# Fitting a minibinder to the basic face of a YlxR domain

An arginine near the N-terminus of our target, a YlxR domain-containing protein from the Terrabacteria group, draws a small crowd. Acidic side chains from two helices of a 77-residue minibinder pair with its charge, while a phenylalanine rests against it.

Target: MKKVPLRMCVVTRNREEKRNLLRIVKTPTGEIQVDTTGKLNGKGAYITKSKEVLEIAKKNKALDRALELEIPESIYEEIEKYI

Starting binder: SARMKFIKAMYKFMKKKGVDFLMLDESEAWKYAKELLDNYADYYGFSKSQIKSFYNNFDEIFDEFMIYAEEMMKLEQ

The two are predicted to dock like this:
């Protein structure tokens, strides 16, 4: 049986295939980046690639809690590019 | 290997904390891994370079961790 990596979306709390999610990273220097490669170092949080999920994340601060800092608006704008 | 030793250590540490592995996201796993390494790296014999590698490769290690944890949960039932 082929094992496909799963991750939990921090907004929906559903386990989904990692390749269908978007990773947001707090780097070792404390910078927040959108990680499309899976190779950025740091604490990661995954979200479903969905405008609905993104709007919920903005309102309930799910990414801010997961990464333990305030997510800049520019990061939400960048996420929109990949949805 | 040092990576597998770290994975086993994370499982034991998180199990002792009462972690629900099926509800664990990567950011939570990172928090527990950091606590483990801050407090027990010397006990496990992890060098500074190994610790850096664990952090630099954490996303991949978490893939491997979840496979291990699911297998261990089957054995414990």
């Amino acid at each position: 049986m082929k094992k496909v990596p799963l991750r939990m979306c921090v907004v929906t709390r559903n386990r989904e295939e990692k390749r269908n999610l978007l990773r947001i990273v707090k780097t070792p220097t404390g910078e927040i980046q959108v990680d499309t490669t899976g190779k950025l170092n740091g604490k990661g949080a995954y979200i479903t690639k969905s405008k609905e999920v993104l709007e919920i994340a903005k309102k309930n601060k799910a990414l801010d809690r997961a990464l333990e800092l305030e997510i800049p608006e520019s990061i939400y704008e960048e996420i929109e590019k990949y949805i | 290997s040092a990576r597998m030793k770290f994975i086993k250590a994370m499982y034991k540490f998180m199990k002792k904390k009462g972690v629900d592995f099926l509800m664990l996201d990567e950011s939570e796993a990172w928090k527990y891994a950091k606590e483990l390494l801050d407090n027990y790296a010397d006990y496990y014999g992890f060098s500074k370079s190994q610790i850096k590698s664990f952090y630099n490769n954490f996303d991949e290690i978490f893939d491997e961790f979840m496979i291990y944890a699911e297998e261990m949960m089957k054995l414990e039932q």

Every structure and binding effect here is computed, and none is measured.

That arginine is the target's R7. The binder's helix 3 meets it along with the target's K18 and R23. Helix 2 lies against the target's G42 to G44, and the loop before it covers the target's M8 and R13. Each design below applies a few edits to the best design so far.

## The acidic contacts of the loop and helices

The first design is M23F+D59E+D63H. The binder's M23 rests on the target's M8 and makes a backbone hydrogen bond to R13. On helix 3, D59 forms salt bridges with the target's R7, K18 and R23, while D63 pairs with R7 and K18. This variant's predicted affinity is far lower than the start's. It has no reliable bound arrangement, plausibly because lengthening one acid and removing another upsets the charge network.

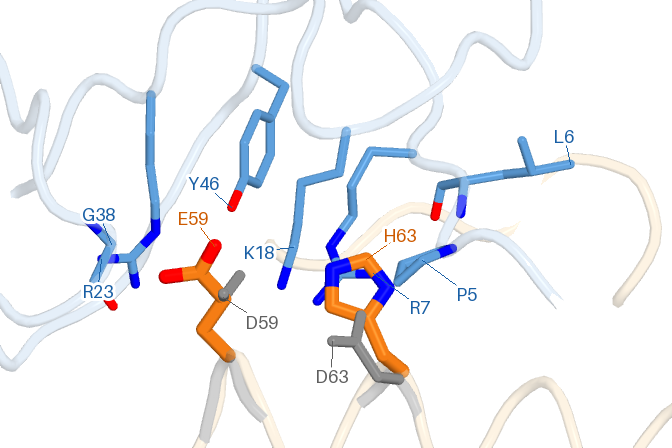
D59E and D63H near the target's R7, K18 and R23, with old side chains in gray, new ones in orange and target residues in blue. Each close-up shows one of several predicted models, with close polar atoms joined by dashes; the discussion ignores those that don't recur across predictions.

S27G+D59Y changes the same D59 along with helix 2's S27, which touches the target's K43 and A66 and shares a backbone hydrogen bond with G44. If these edits are applied, binding is expected to drop sharply. The binder shifts: Y59 lies against the target's K39, G27 makes little contact, and the loop's contacts rearrange. Tyrosine cannot replace the salt bridges, and glycine may also loosen the helix.

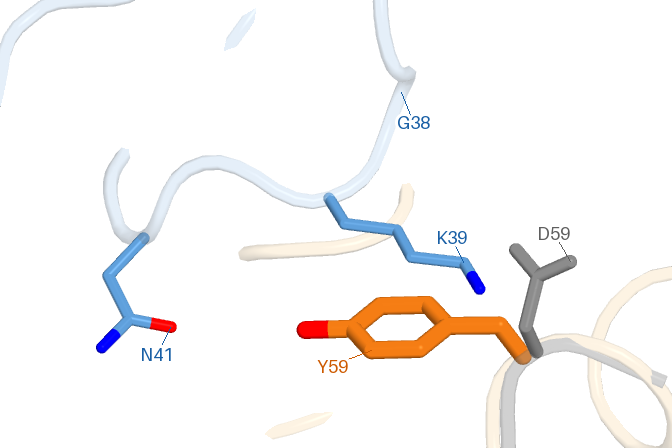
D59Y beside the target's G38, K39 and N41.

M23D+K31R replaces the loop methionine lying on the target's M8 and a helix 2 lysine that only grazes the target's E68. In the modelled complex, this is an affinity-enhancing change, and both edits carry forward. D23 keeps the M8 contact and adds a salt bridge to R13. R31 hydrogen bonds to the backbone of the target's A66, though it sits near the like-charged K43. Another acid beside R13 is an appealing explanation, but either edit could contribute.

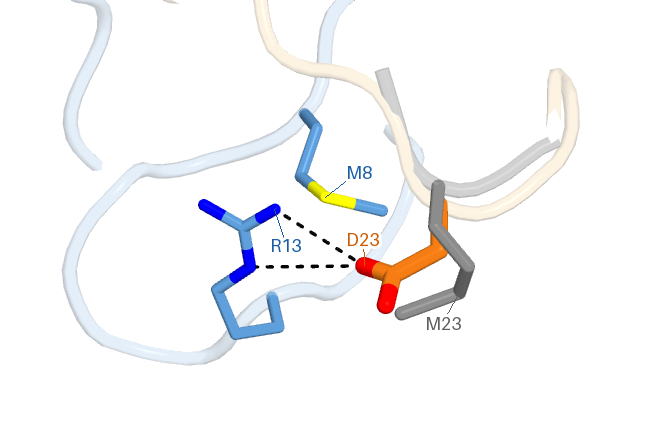
M23D beside the target's M8 and R13.

D23S+D25Q changes two loop acids that both pair with the target's R13 and touch M8, with D25 also touching V10. Applied to this binder, it is predicted to be highly detrimental. S23 hardly reaches the target, Q25 keeps only M8, and the binder's E28 loses its own bridge to R13. Polar side chains without a charge seem to be poor substitutes around this arginine.

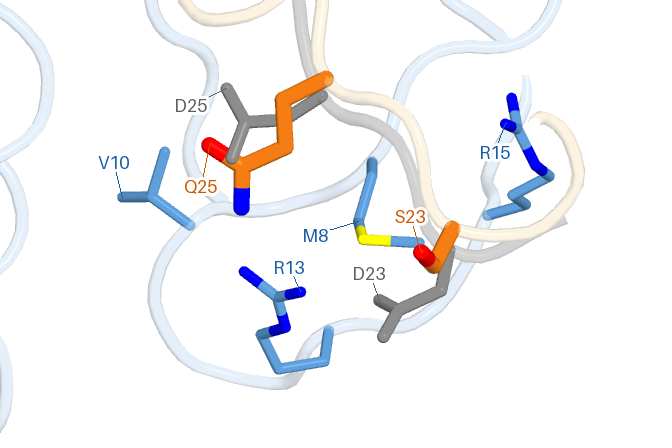
D23S and D25Q with the target's M8, V10, R13 and R15.

## Around the target's R7 and R13

In E26S+E28I+F62L, the outgoing E26 pairs with the target's R7 and R23 and hydrogen bonds to the G44 backbone. The binder's E28 pairs with R13, and its F62 leans on R7. Against the best design so far, predicted binding is stronger, so these edits join M23D+K31R.

S26 keeps the G44 hydrogen bond and fits against the target's Y46, L62 still leans on R7, and I28 only brushes R13. Several salt bridges disappear, including one from the binder's E70 to the target's R15, as does R31's bond to A66. The contacts alone don't explain the gain. Smaller side chains may settle better near R7, which still has D59 and D63 as partners.

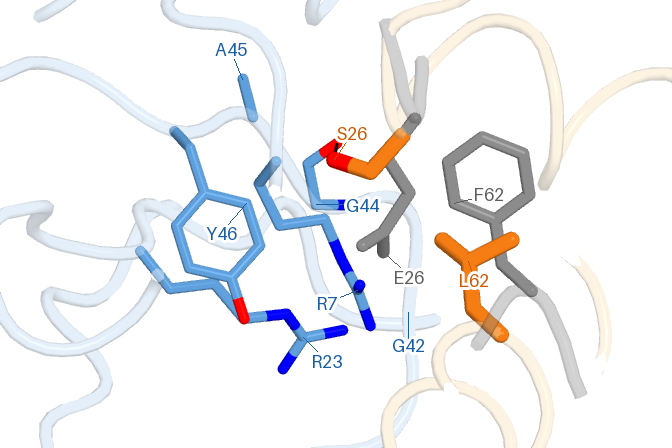
E26S and F62L with the target's R7, R23, G44 and Y46.

L22F+D23L returns to the loop, where L22 skims the target's M8 and R15, and D23 holds R13 by a salt bridge and a backbone hydrogen bond. Should these edits be made, recognition of the target is expected to deteriorate. L23 keeps the backbone bond, and binder positions 22 and 24 gain backbone bonds to R15. These apparently fail to make up for the missing charge pair.

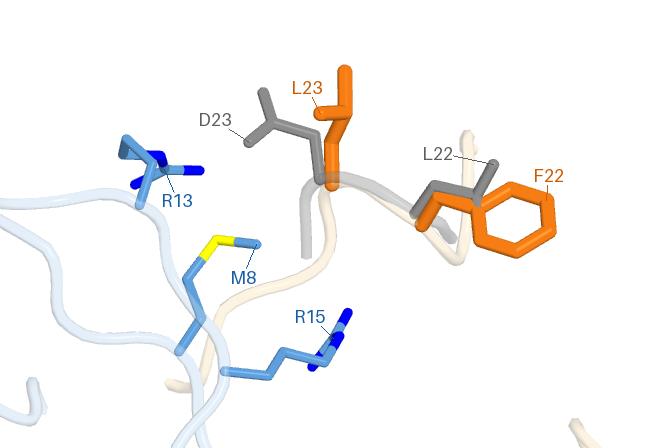
L22F and D23L near the target's M8, R13 and R15.

## Along helix 3

L24K+D59Y+D63N alters a loop leucine that scarcely meets the target's M8, plus the two helix 3 acids facing the cluster of R7, K18 and R23. The variant's computed affinity is far lower, and no dependable complex emerges. Removing two negative charges and adding a positive one probably suits this basic surface poorly.

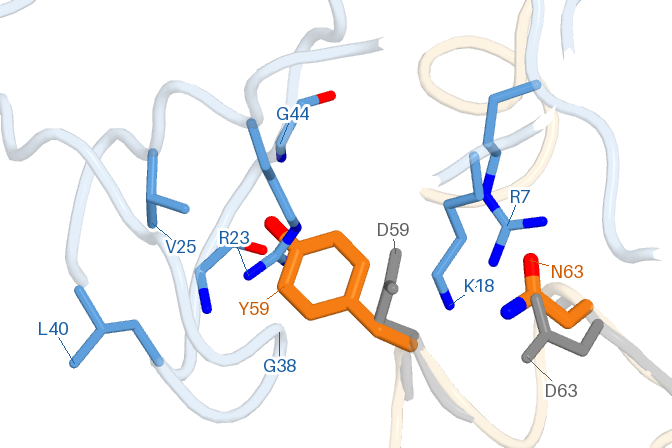
D59Y and D63N with the target's R7, K18 and R23.

L24I+L62I+M66I puts isoleucine at three binder positions. L62 lies against the target's R7, while L24 and M66 make glancing contact with M8 and R15, respectively. With these edits, binding is predicted to go down steeply. The binder cannot be placed with confidence, so contacts offer no explanation. Isoleucine branches close to the backbone, which may disturb helix 3 or the binder's own packing.

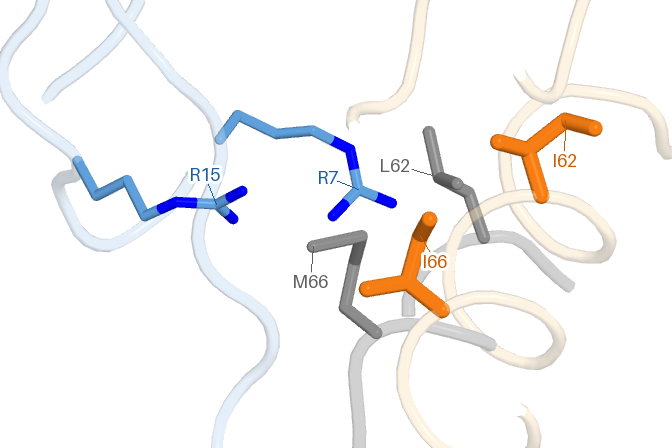
L62I and M66I near the target's R7 and R15.

L62N+E70D+E71H swaps that same leucine on R7 and two helix 3 glutamates that lie just within reach of the target's K3. For the modelled complex, this is a strongly affinity-reducing change, with no well-defined binding mode. An arginine's hydrocarbon stem and flat face can take nonpolar neighbors, so asparagine may serve R7 less well than leucine does.

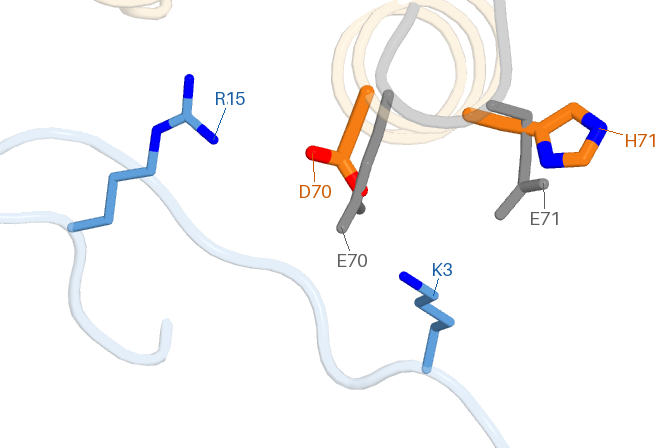
E70D and E71H near the target's K3 and R15.

L24F+L62F+E71F restores the original phenylalanine beside the target's R7 and adds others where the binder only grazes M8 and K3. The combination is predicted to be very harmful to binding, and the binder's position becomes uncertain. Added bulk may be responsible, although the starting design does accommodate F62.

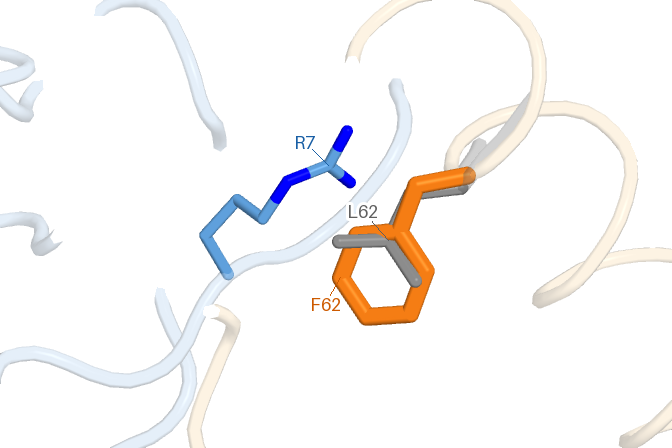
L62F beside the target's R7.

L22H+L62F+E71Y makes the same swap beside R7, this time changing L22, at the fringe of the target's M8 and R15, and E71, at the fringe of K3. Compared with the best design so far, computed binding is much weaker. F62 still rests on R7, H22 skims M8, Y71 finds no lasting partner, and S26 gains a hydrogen bond to R7. Those small changes don't account for so large a loss. Both designs that restore F62 hint that leucine now fits better, but neither isolates it.

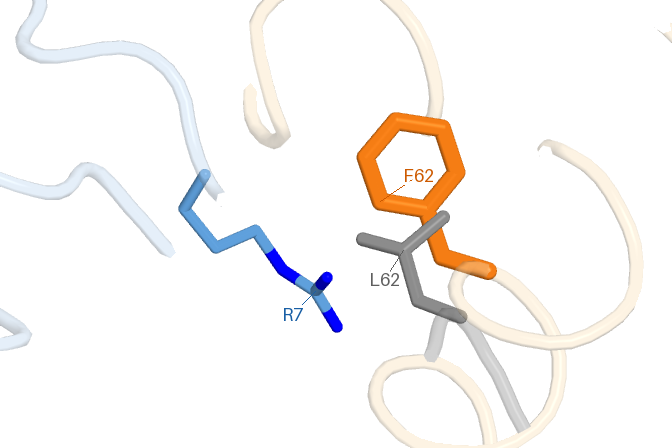
L62F against the target's R7.

## Helix 2 and the loop before it

L22K+W30Y changes the lightly engaged L22 and the helix 2 tryptophan that lies over the target's G42 and K43. Should this pair be introduced, modelled recognition deteriorates badly. No trustworthy pose remains. Glycine leaves the target's backbone open to a broad ring, which tyrosine may cover less well, and K22 could also be repelled by the target's nearby arginines.

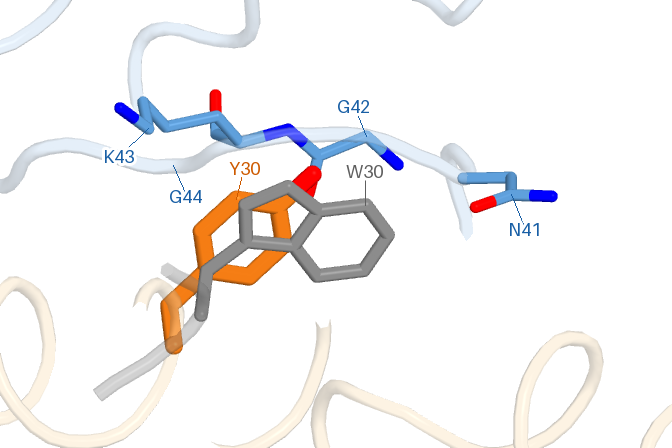
W30Y with the target's N41, G42, K43 and G44.

D23W+E70T replaces the loop acid paired with the target's R13 and a glutamate in faint contact with K3. This variant's predicted affinity is lower. W23 lies against R13 and keeps the backbone bond, while T70 has no steady contact. The binder's L24 and S26 gain hydrogen bonds to R15 and R7, respectively. As with D23L, the lost salt bridge seems to be worth more than the new contacts.

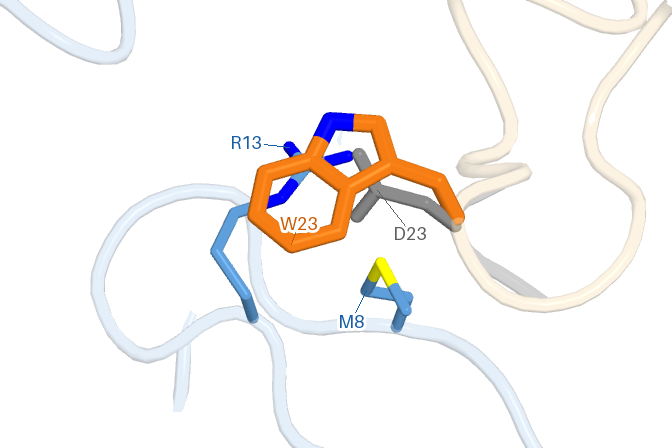
D23W beside the target's M8 and R13.

L24V+R31E trims a leucine that brushes the target's M8 and reverses the charge of an arginine that brushes K43. If it is applied, binding is expected to stay about flat, and the edits are not carried forward. V24 remains marginal. E31 forms a salt bridge with K43 but also approaches the target's E68, so attraction and repulsion may cancel. Either charge at position 31 has a like-charged neighbor on the target.

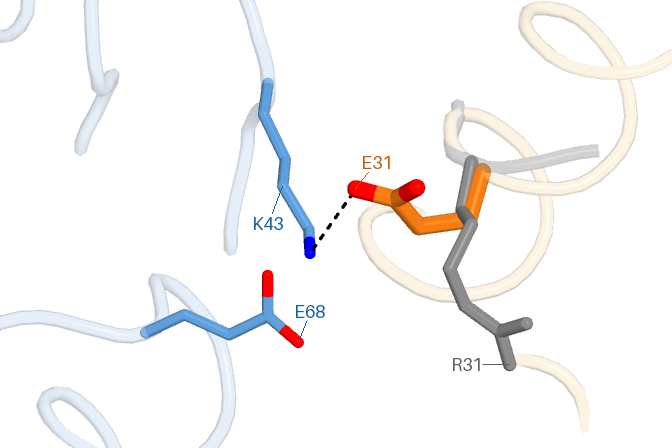
R31E with the target's K43 and E68.

S26N+W30T changes the serine that touches the target's G44 backbone and Y46, together with the tryptophan over G42 and K43. In the computed complex, this change reduces affinity greatly and leaves no convincing placement. Threonine offers much less surface than tryptophan, and asparagine may not reproduce serine's hydrogen bond geometry.

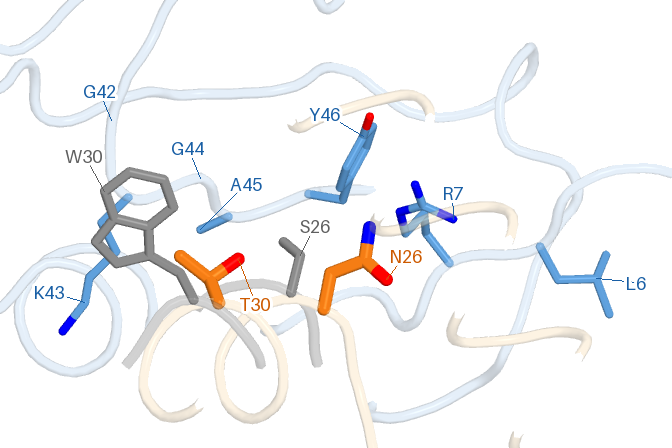
S26N and W30T near the target's R7, G42, K43, G44 and Y46.

D23R+S26Y replaces the acid paired with the target's R13 and the serine beside G44 and Y46. Applied to this binder, it is predicted to be severely detrimental. With no reliable structure, the reasons are tentative: the new arginine would face a like charge, and a rigid tyrosine ring may not fit where serine and flexible glutamate do.

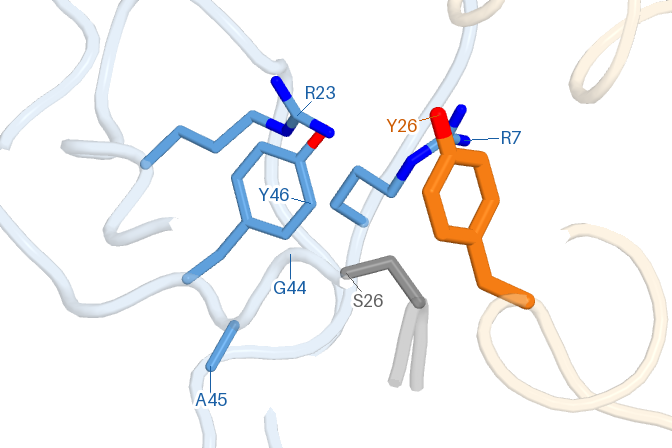
S26Y with the target's R7, R23, G44 and Y46.

W30L+E70Q exchanges the ring over the target's G42 and K43 for an aliphatic side chain and neutralizes the glutamate at the edge of K3. Set against the best design so far, predicted binding is far weaker, again without a settled pose. Since E70 makes so little contact, losing the tryptophan is the likelier cause.

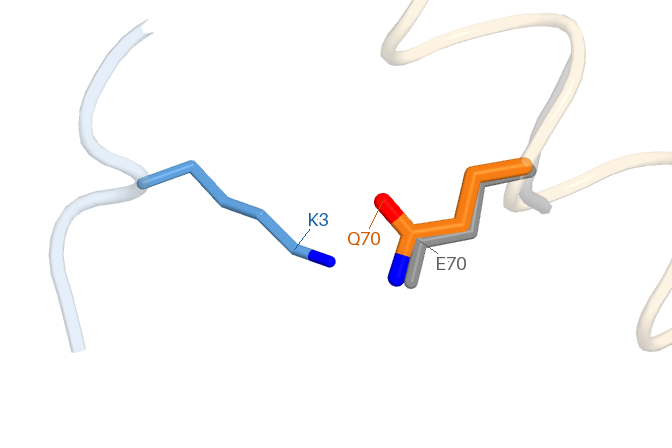
E70Q near the target's K3.

## The whole interface

The best design overall is M23D+E26S+E28I+K31R+F62L. It is predicted to bind far better than the start, and its interface is modelled with confidence.

Final binder: SARMKFIKAMYKFMKKKGVDFLDLDSSIAWRYAKELLDNYADYYGFSKSQIKSFYNNFDEILDEFMIYAEEMMKLEQ

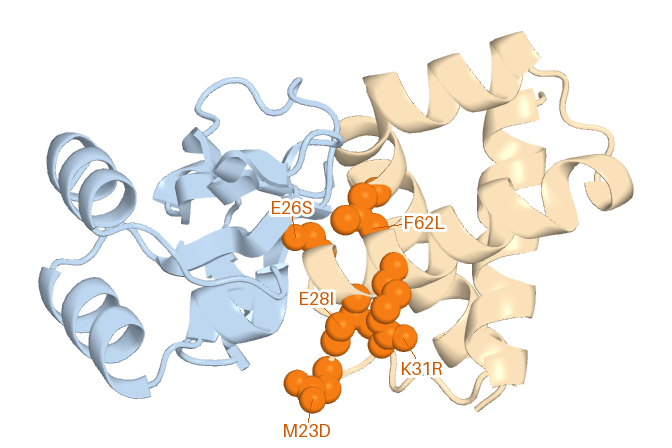
The final complex, with the target in pale blue, the binder in pale orange and side chains that differ from the start as orange spheres.

The predictions favor acids placed directly against the target's basic clusters. The binder's D59 and D63 serve the group of R7, K18 and R23, while its D23 and D25 serve R13. Because edits always come in groups, these and the other single-position preferences are inferences.

On helix 2, the favored residues are serines at 26 and 27, hydrogen bonded to the target's G44 backbone, and tryptophan at 30, spread over G42 and K43. On helix 3, leucine at 62 gives R7 a nonpolar neighbor. Position 31 appears to accept either charge.

The predictions argue against replacing those four aspartates, shrinking W30, putting a ring at 26, or exchanging L62, even for its isomer. They also caution against simply maximizing salt bridges, since the best design gives up those of E26 and E28. What they favor on this target is an aspartate pair at each basic cluster, supported by close backbone contact and well-fitted nonpolar side chains.